Researcher: How does an antibody hold a surface where aromatic rings sit among charged side chains and exposed backbone? The target is a winged helix-turn-helix domain-containing protein from Guyparkeria, and the binder is an Fv.

Target sequence: MQGPETRRQHSTAQAQGRSAEAQRARVLAHLRQHHRLTTIEARERLNVLHPAGRVFELRARGHRIETLWRTERDAAGNPHHVAEYVLMPGVAEVSQ

Starting Fv: VH: QVQLQESGPGLVAPSQSLSITCTVSGFSLTSYQVNWVRQPPGKGLEWLGMIMLKGDTAYNSALKSRLSISKDNSKSQVFLKMNSLHTDDTARYYCARWDSGYFNYWGQGTTLTVSS VL: DIVLTQSPASLSASVGETVTITCRASGNIFYNLAWYQQKQGKSPQLLVYYALKLADGVPSRFSGSGSGTQYSLKINSLQPDDFGSYYCQHSDEPPSTFGGGTKLEIK

Predicted complex (target, then binder):
Amino acid sequence: MQGPETRRQHSTAQAQGRSAEAQRARVLAHLRQHHRLTTIEARERLNVLHPAGRVFELRARGHRIETLWRTERDAAGNPHHVAEYVLMPGVAEVSQ
Amino acid sequence: QVQLQESGPGLVAPSQSLSITCTVSGFSLTSYQVNWVRQPPGKGLEWLGMIMLKGDTAYNSALKSRLSISKDNSKSQVFLKMNSLHTDDTARYYCARWDSGYFNYWGQGTTLTVSS
Amino acid sequence: DIVLTQSPASLSASVGETVTITCRASGNIFYNLAWYQQKQGKSPQLLVYYALKLADGVPSRFSGSGSGTQYSLKINSLQPDDFGSYYCQHSDEPPSTFGGGTKLEIK
């Protein structure tokens, strides 16, 4: 049915997780494990370009996520003023 | 009970420097970030800058060369300094606590008049 | 920096009317928008945060709406206490910016 190249393209897109649902899952998994996520970490480690939107959607789904401001350096060492998202403990969570 | 209170000189001559102190209570400066906002008479709100938990700062781009924000966590105080004052710097100056994207707690503000 | 354009700059209305104030952002702010009320001579007071959520103690006749770059504050059934100035504000990453304000006056 699908050729090898089309199958590989679908598998690669799913593995990279470009959908909003996949991005929310990666953000939430990171927050559950590490409690904190900066916008630089989201882009560089989680491949989430616009983490602010994912965080809003997670908040709408019942997750308590606070935002702090901090200075963070990118891979080249340049400083940036970024958001840091912090998962708060003890909150009942609602699945998507 | 969360409170912020600004105190400053009231009247300053042009070209001099402004120093305003924000004294906070009911929360720790190690847990919450404080911002400075001003409002010229009859005009809108203008964000000036902020100090982060570890002491880093960010400033309004147009005013950055003249602004300095610092804090003393143990005294529960945040300080705003502005150099090279102009009459256009006449405004009410507020400090406000930032709570994840919004300012729920504001001081009453202190008026600065810059006049010869 | 994100620029917020508020409209109208001023508005006259009667008690009991419904009004809507708009705030347009120069780029997507992903619901990171707050609304404040400021009465003459007083500090601003938070009304709405995350674009849609009412702050504690704010009457339900206030509501926020919008997404992307277009946001609104609606006030149903105006009361005498609602007259004053209103500001939108965005703040996810520094710098924070405010809209130019809307002055709501009693007709």

Modeller: It has to cover the rings while giving the polar groups partners. The site spans a helix bearing Phe56 and Arg59, a strand running through Glu66 to Thr71, and His81 on another strand. All structures and binding effects here are computed, with no experimental test. Numbering is sequential along each chain; binder residues carry VH or VL, and unlabelled residues are the target's.

Researcher: With the starting Fv as the baseline, does VL Ser96Asp leave binding intact?

Modeller: No, it is predicted to impair binding severely. This CDR-L3 serine only grazes Trp69, and the variant has no reliable placement on the target. A carboxylate beside that indole may be costly to strip of water.

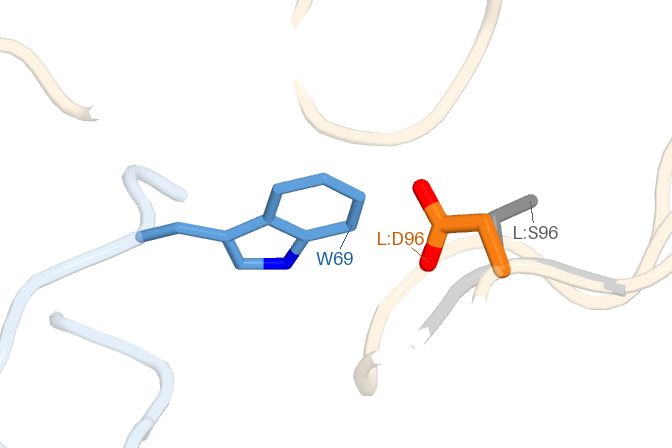
VL Ser96Asp beside Trp69, overlaid on the earlier pose, with the old side chain gray, the new one orange and target residues blue. The close-ups each come from a single predicted structure, whose polar contacts are dashed; some don't hold up in repeat predictions, and the text doesn't count them.

Researcher: With VH Ala58Thr + VL Glu93Asn, does the binder become less sticky?

Modeller: Yes, much less sticky in the prediction. VH Ala58 rests against His81, while VL Glu93 hydrogen-bonds to Thr39 and touches Ala83. No dependable complex emerges, so crowding from threonine and the shorter reach of asparagine both remain possible causes.

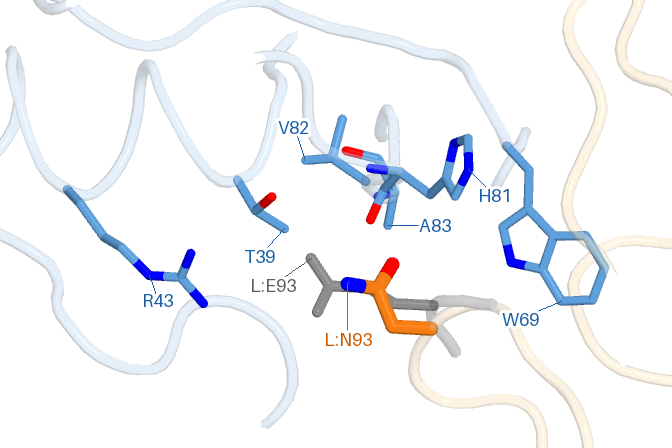
VL Glu93Asn overlaid on the earlier pose, with Thr39, Arg43, His81 and Ala83.

Researcher: Is VL Tyr31Asp + VL Pro94Trp likely to hurt the interaction?

Modeller: Yes, it likely hurts a great deal. VL Tyr31 lies against Phe56, and VL Pro94 against Trp69 and His81. One replacement trades a ring for a charge, and the other puts a bulky indole in a compact proline's place. The variant's pose is too uncertain to separate their effects.

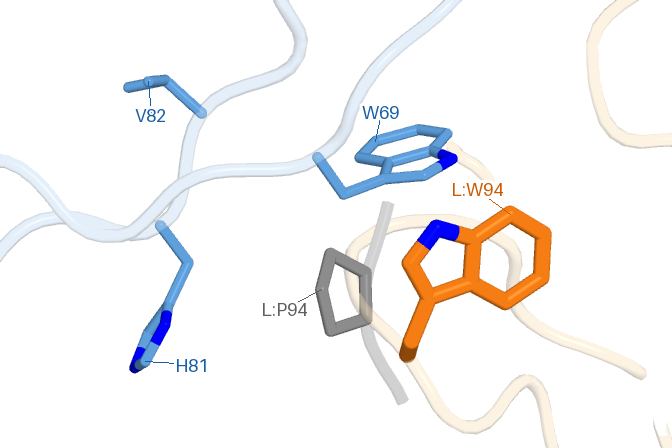
VL Pro94Trp with Trp69, His81 and Val82.

Researcher: Would VL Asn32Gln help or hurt?

Modeller: Help, by the prediction. The CDR-L1 asparagine scarcely reaches Ala52, whereas glutamine sits against it, and VL Pro94 gains contact with Val82. The extra methylene plausibly closes a gap while keeping the amide. This becomes the baseline.

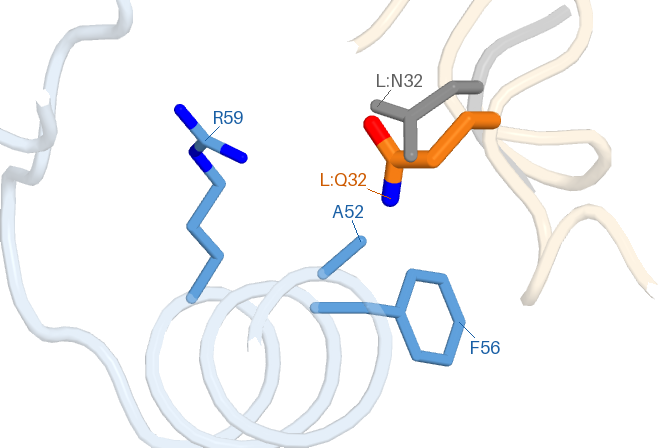
VL Asn32Gln with Ala52, Phe56 and Arg59.

Researcher: Does VH Met52Phe + VL Asp92Leu leave binding intact?

Modeller: Yes, and predicted binding improves. In CDR-H2, phenylalanine meets Trp69, Arg70 and His81 as methionine does, and a flat ring may suit those flat groups better. VL Asp92 touches Ala52 and hydrogen-bonds to Tyr85 and, through its backbone, to Trp69; leucine only brushes Ala52 and Trp69.

Elsewhere, VH Asp56 gains a bond to the Thr71 backbone and VL Leu52 reaches Phe56, while VL Glu93 loses its bond to Thr39. Neither replacement can take sole credit, and both join the baseline.

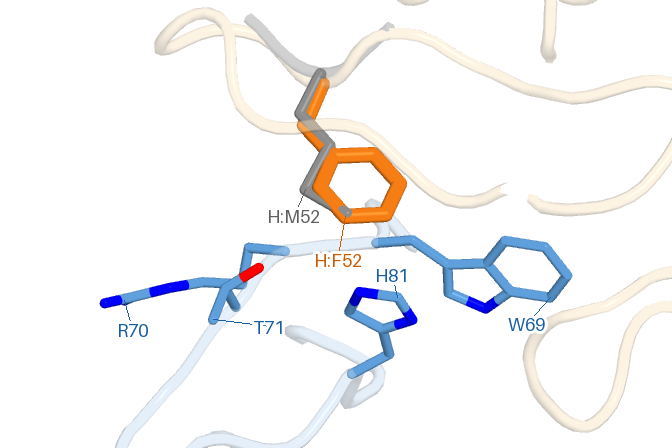
VH Met52Phe with Trp69, Arg70, Thr71 and His81.

Researcher: With VH Asp99Tyr, does the binder become less sticky?

Modeller: Yes, it is expected to be less sticky. The CDR-H3 aspartate has no lasting target contact, and tyrosine adds one with Glu66. However, VH Trp98 loses its bond to the Thr67 backbone, VH Ser100 its packing on Thr67, and VH Gln33 its contact with Leu68. The ring seems to unsettle its neighbours along the strand.

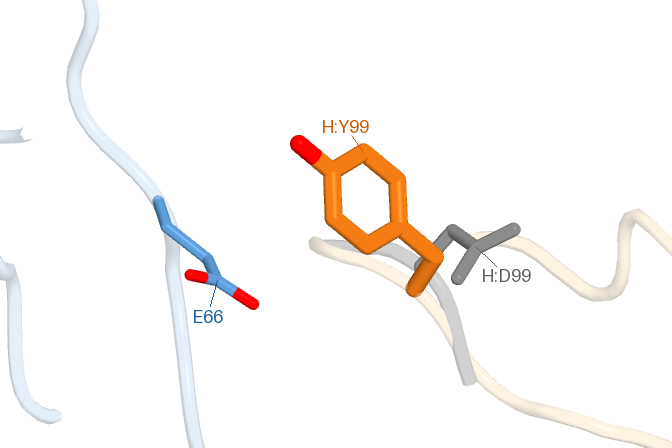
VH Asp99Tyr beside Glu66.

Researcher: Is VL Phe30His likely to hurt the interaction?

Modeller: Yes, the predicted harm is large. Both rings cover His50, Ala52 and Gly53, and histidine even adds a hydrogen bond to His50, though VL Tyr50 loses its bond to Arg59. Alanine and glycine offer little polar side-chain chemistry, so this patch probably favors the larger, nonpolar ring.

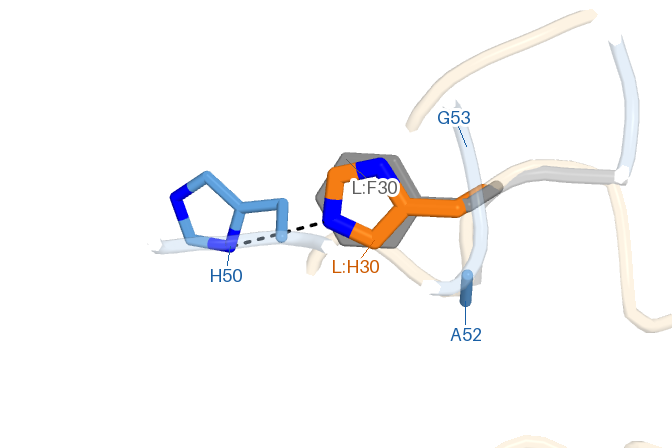
VL Phe30His with His50, Ala52 and Gly53.

Researcher: Would VH Gln33Trp + VH Ser100Gln help or hurt?

Modeller: Hurt, and badly, in the prediction. VH Gln33 in CDR-H1 touches Leu68 and hydrogen-bonds to the Trp69 backbone, while VH Ser100 bonds to Glu66 and the Thr67 backbone. Enlarging both may spoil that close approach to the strand, but the variant yields no trustworthy pose to inspect.

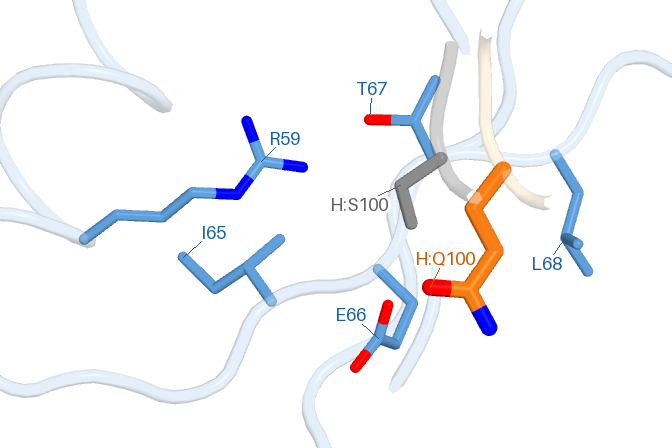
VH Ser100Gln with Arg59, Glu66, Thr67 and Leu68.

Researcher: Does VH Phe52Ser leave binding intact?

Modeller: No, predicted binding falls sharply. Serine hardly reaches Trp69 and Arg70 and loses His81 altogether. VH Asp56 also loses its bonds to Thr71, VH Thr57 loses its backbone bond to His81, and VH Lys54 ends up near the similarly charged Arg70. This position apparently needs the bulk that methionine or phenylalanine supplies.

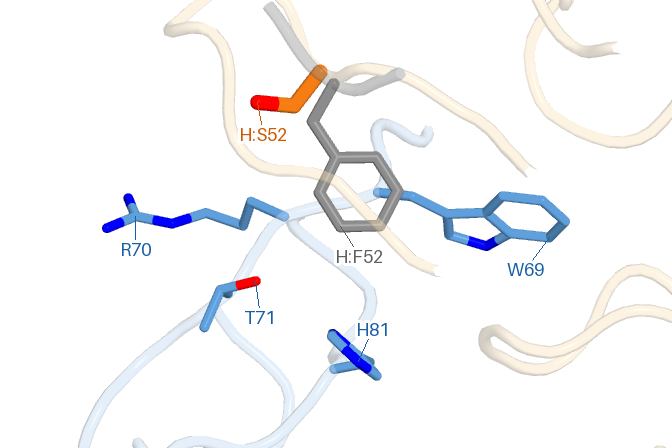
VH Phe52Ser with Trp69, Arg70, Thr71 and His81.

Researcher: With VL Tyr31Met, does the binder become less sticky?

Modeller: No, it is predicted to be about equally sticky. Methionine takes over the contact with Phe56, although VL Leu52 loses its own. Covering Phe56 from here does not seem to require an aromatic ring. The baseline keeps tyrosine.

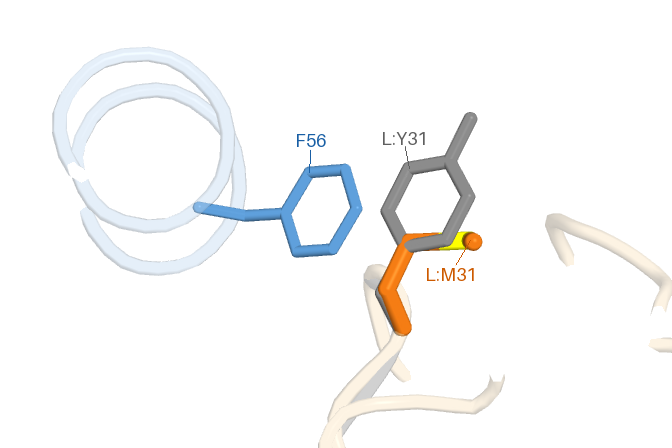
VL Tyr31Met beside Phe56.

Researcher: Is VH Gln33Tyr + VH Ser100Thr likely to hurt the interaction?

Modeller: Yes, it likely hurts severely. Threonine keeps a hydroxyl but adds a methyl where serine approaches Glu66 and Thr67, and tyrosine removes the amide facing the Trp69 backbone. With no credible complex for the variant, either could be responsible.

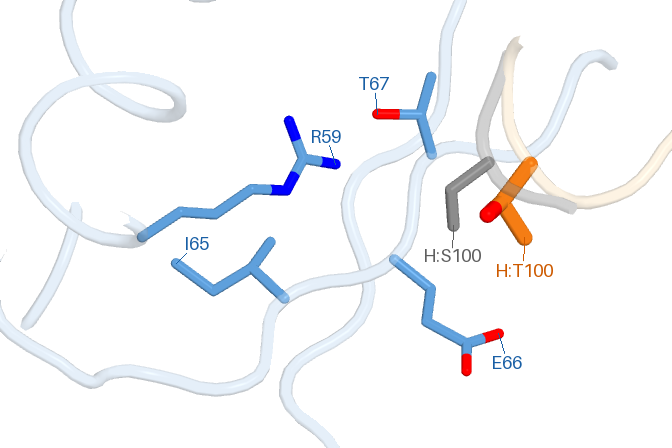
VH Ser100Thr with Arg59, Ile65, Glu66 and Thr67.

Researcher: Would VH Thr57Ser + VH Ser100Trp help or hurt?

Modeller: Hurt, by a wide predicted margin. Tryptophan still lies against Glu66 and Thr67 but makes neither of the hydrogen bonds of VH Ser100. In CDR-H2, VH Ser57 lacks threonine's backbone bond to His81, and VH Asp56 lets go of the Thr71 backbone. Bonds are lost in two loops, so the cause is ambiguous.

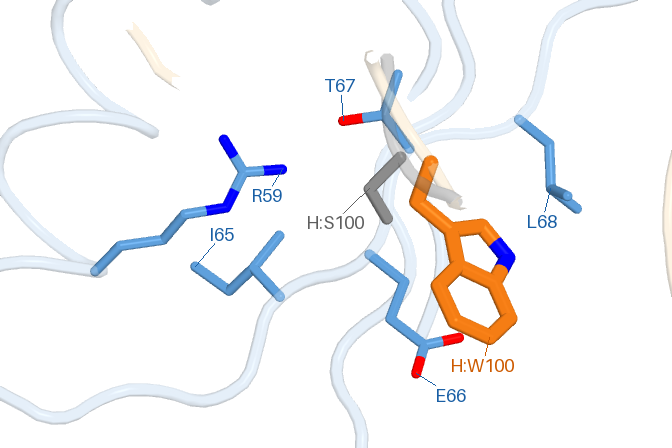
VH Ser100Trp with Arg59, Glu66, Thr67 and Leu68.

Researcher: Does VH Phe52Tyr + VH Ser100Gln leave binding intact?

Modeller: No, modelled binding is far weaker. Tyrosine keeps phenylalanine's contacts, reaches Thr71 and hydrogen-bonds to His81, while VH Thr57 loses its bond to His81 and VH Asp56 its bond to the Thr71 backbone. VH Gln100 touches only Glu66, with no hydrogen bond. Losing the serine's bonds could outweigh any gain, but tyrosine's own effect is unresolved.

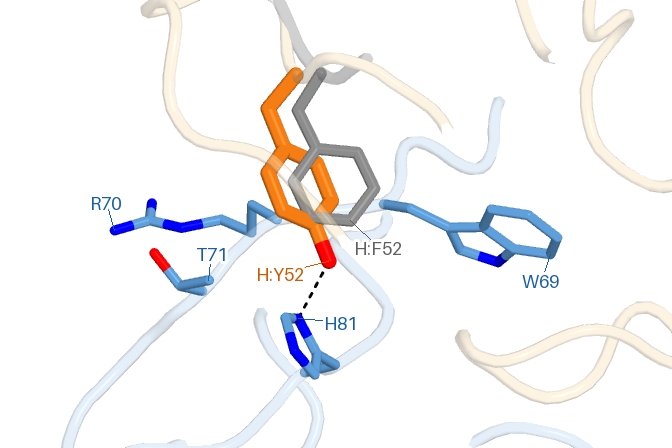
VH Phe52Tyr with Trp69, Arg70, Thr71 and His81.

Researcher: With VH Asp56Ser + VL Phe30Ser, does the binder become less sticky?

Modeller: Yes, far less sticky by prediction. The pair removes the carboxylate at Thr71 and the ring over His50, Ala52 and Gly53. Two serines are probably too short to maintain those separate holds, though the variant has no reliable pose to confirm it.

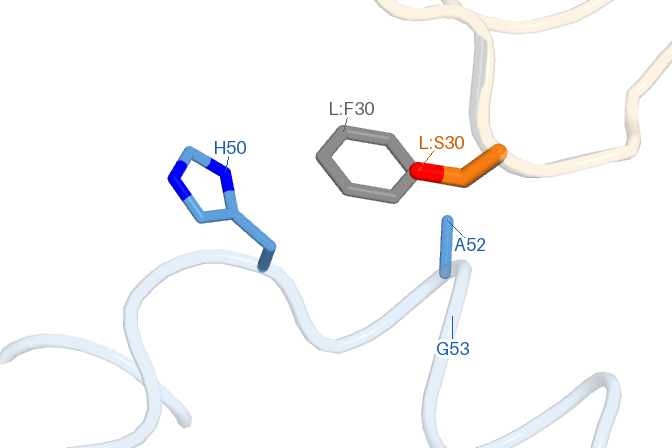
VL Phe30Ser overlaid on the earlier pose, with His50, Ala52 and Gly53.

Researcher: Is VH Thr57Ile + VH Ser100Phe likely to hurt the interaction?

Modeller: Yes, it likely hurts greatly. Phenylalanine spreads over Glu66, Thr67 and Leu68 without serine's hydrogen bonds, and isoleucine only skims His81. VH Gln33 loses Leu68, VL Gln32 loses Ala52, and VH Asp56 loses its bond to the Thr71 backbone. Extra nonpolar surface seems a poor exchange for these contacts.

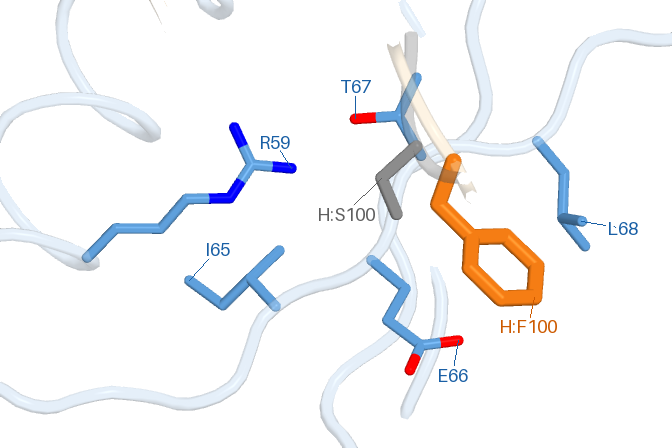
VH Ser100Phe with Arg59, Glu66, Thr67 and Leu68.

Researcher: Would VH Thr57Ala + VL Tyr31His help or hurt?

Modeller: Help, according to the prediction, and both enter the baseline. Histidine keeps the contact with Phe56. Alanine loses the backbone bond to His81, VH Asp56 loses its bond to the Thr71 backbone, and VH Lys54 comes near Arg70. These contacts do not explain the gain. They do suggest that those two bonds are dispensable, which points suspicion at VH position 100 in the earlier pairs.

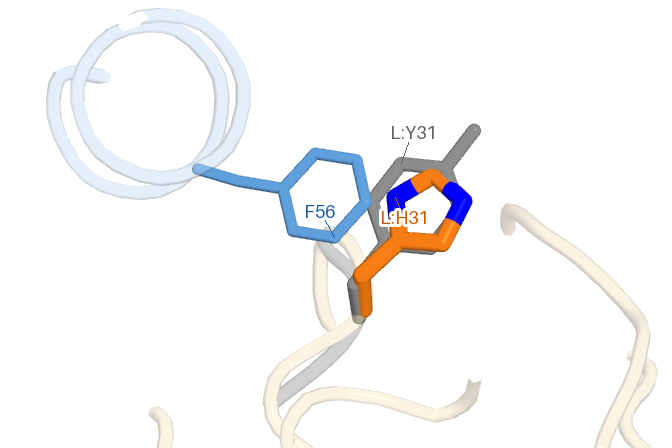
VL Tyr31His beside Phe56.

Researcher: Does VH Met50Leu + VL Ser91Glu leave binding intact?

Modeller: No, a large loss is predicted. Leucine meets Trp69 as methionine does, and glutamate, like serine, only grazes it. VH Ser100 gains a bond to Arg59 but loses packing on Thr67. The contacts reveal little; a charge near the indole, as with VL Ser96Asp, or leucine's branched shape might be responsible.

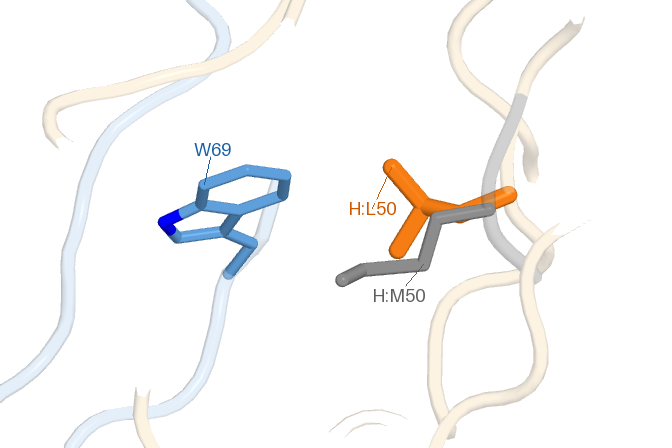
VH Met50Leu beside Trp69.

Researcher: With VH Ser100Ala, does the binder become less sticky?

Modeller: Yes, less sticky in the prediction. Alanine fits against Glu66 and Thr67, but the baseline's hydrogen bond to the Thr67 backbone disappears. This lone replacement removes just the hydroxyl, suggesting that small size is not enough here.

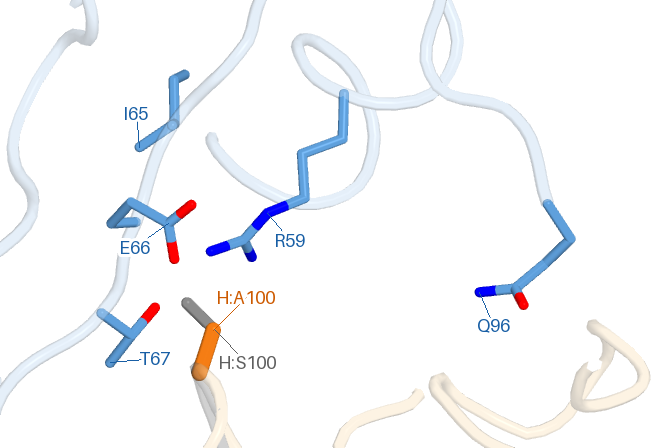
VH Ser100Ala with Arg59, Glu66 and Thr67.

Researcher: Which design comes out best overall?

Modeller: The one carrying VH Met52Phe + VH Thr57Ala + VL Tyr31His + VL Asn32Gln + VL Asp92Leu. Its predicted binding is far better than the starting Fv's, and its interface is modelled with confidence.

Final Fv: VH: QVQLQESGPGLVAPSQSLSITCTVSGFSLTSYQVNWVRQPPGKGLEWLGMIFLKGDAAYNSALKSRLSISKDNSKSQVFLKMNSLHTDDTARYYCARWDSGYFNYWGQGTTLTVSS VL: DIVLTQSPASLSASVGETVTITCRASGNIFHQLAWYQQKQGKSPQLLVYYALKLADGVPSRFSGSGSGTQYSLKINSLQPDDFGSYYCQHSLEPPSTFGGGTKLEIK

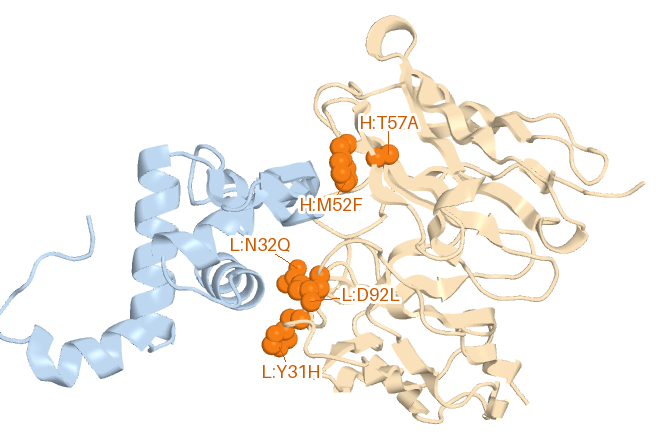
The whole final complex, with the target pale blue, the binder pale orange and side chains that differ from the start as orange spheres.

Researcher: What does this target want from a binder?

Modeller: The predictions favor an uncharged, largely nonpolar enclosure for Trp69, built from VH Met50, VH Phe52, VH Trp98, VL Pro94 and VL Ser96, with a substantial side chain at VH position 52. Along the strand they favor hydrogen bonds: VH Ser100 and VH Trp98 to the Thr67 backbone, VH Gln33 to the Trp69 backbone, and VH Asp56 to Thr71. Support is most direct for the small hydroxyl-bearing VH Ser100.

On the helix, they favor a nonpolar ring at VL position 30 and glutamine's reach at VL position 32, with VL Tyr50 spanning Phe56 and Arg59. VL position 31 is more tolerant, covering Phe56 with tyrosine, methionine or histidine.

They argue against acidic side chains beside Trp69 at VL position 96 and possibly 91, shrinking VH Phe52 to serine, making VL Phe30 polar, and adding bulk at VH position 99 or, judging from paired replacements, 100. A new contact is no guarantee of better predicted binding when it costs existing ones.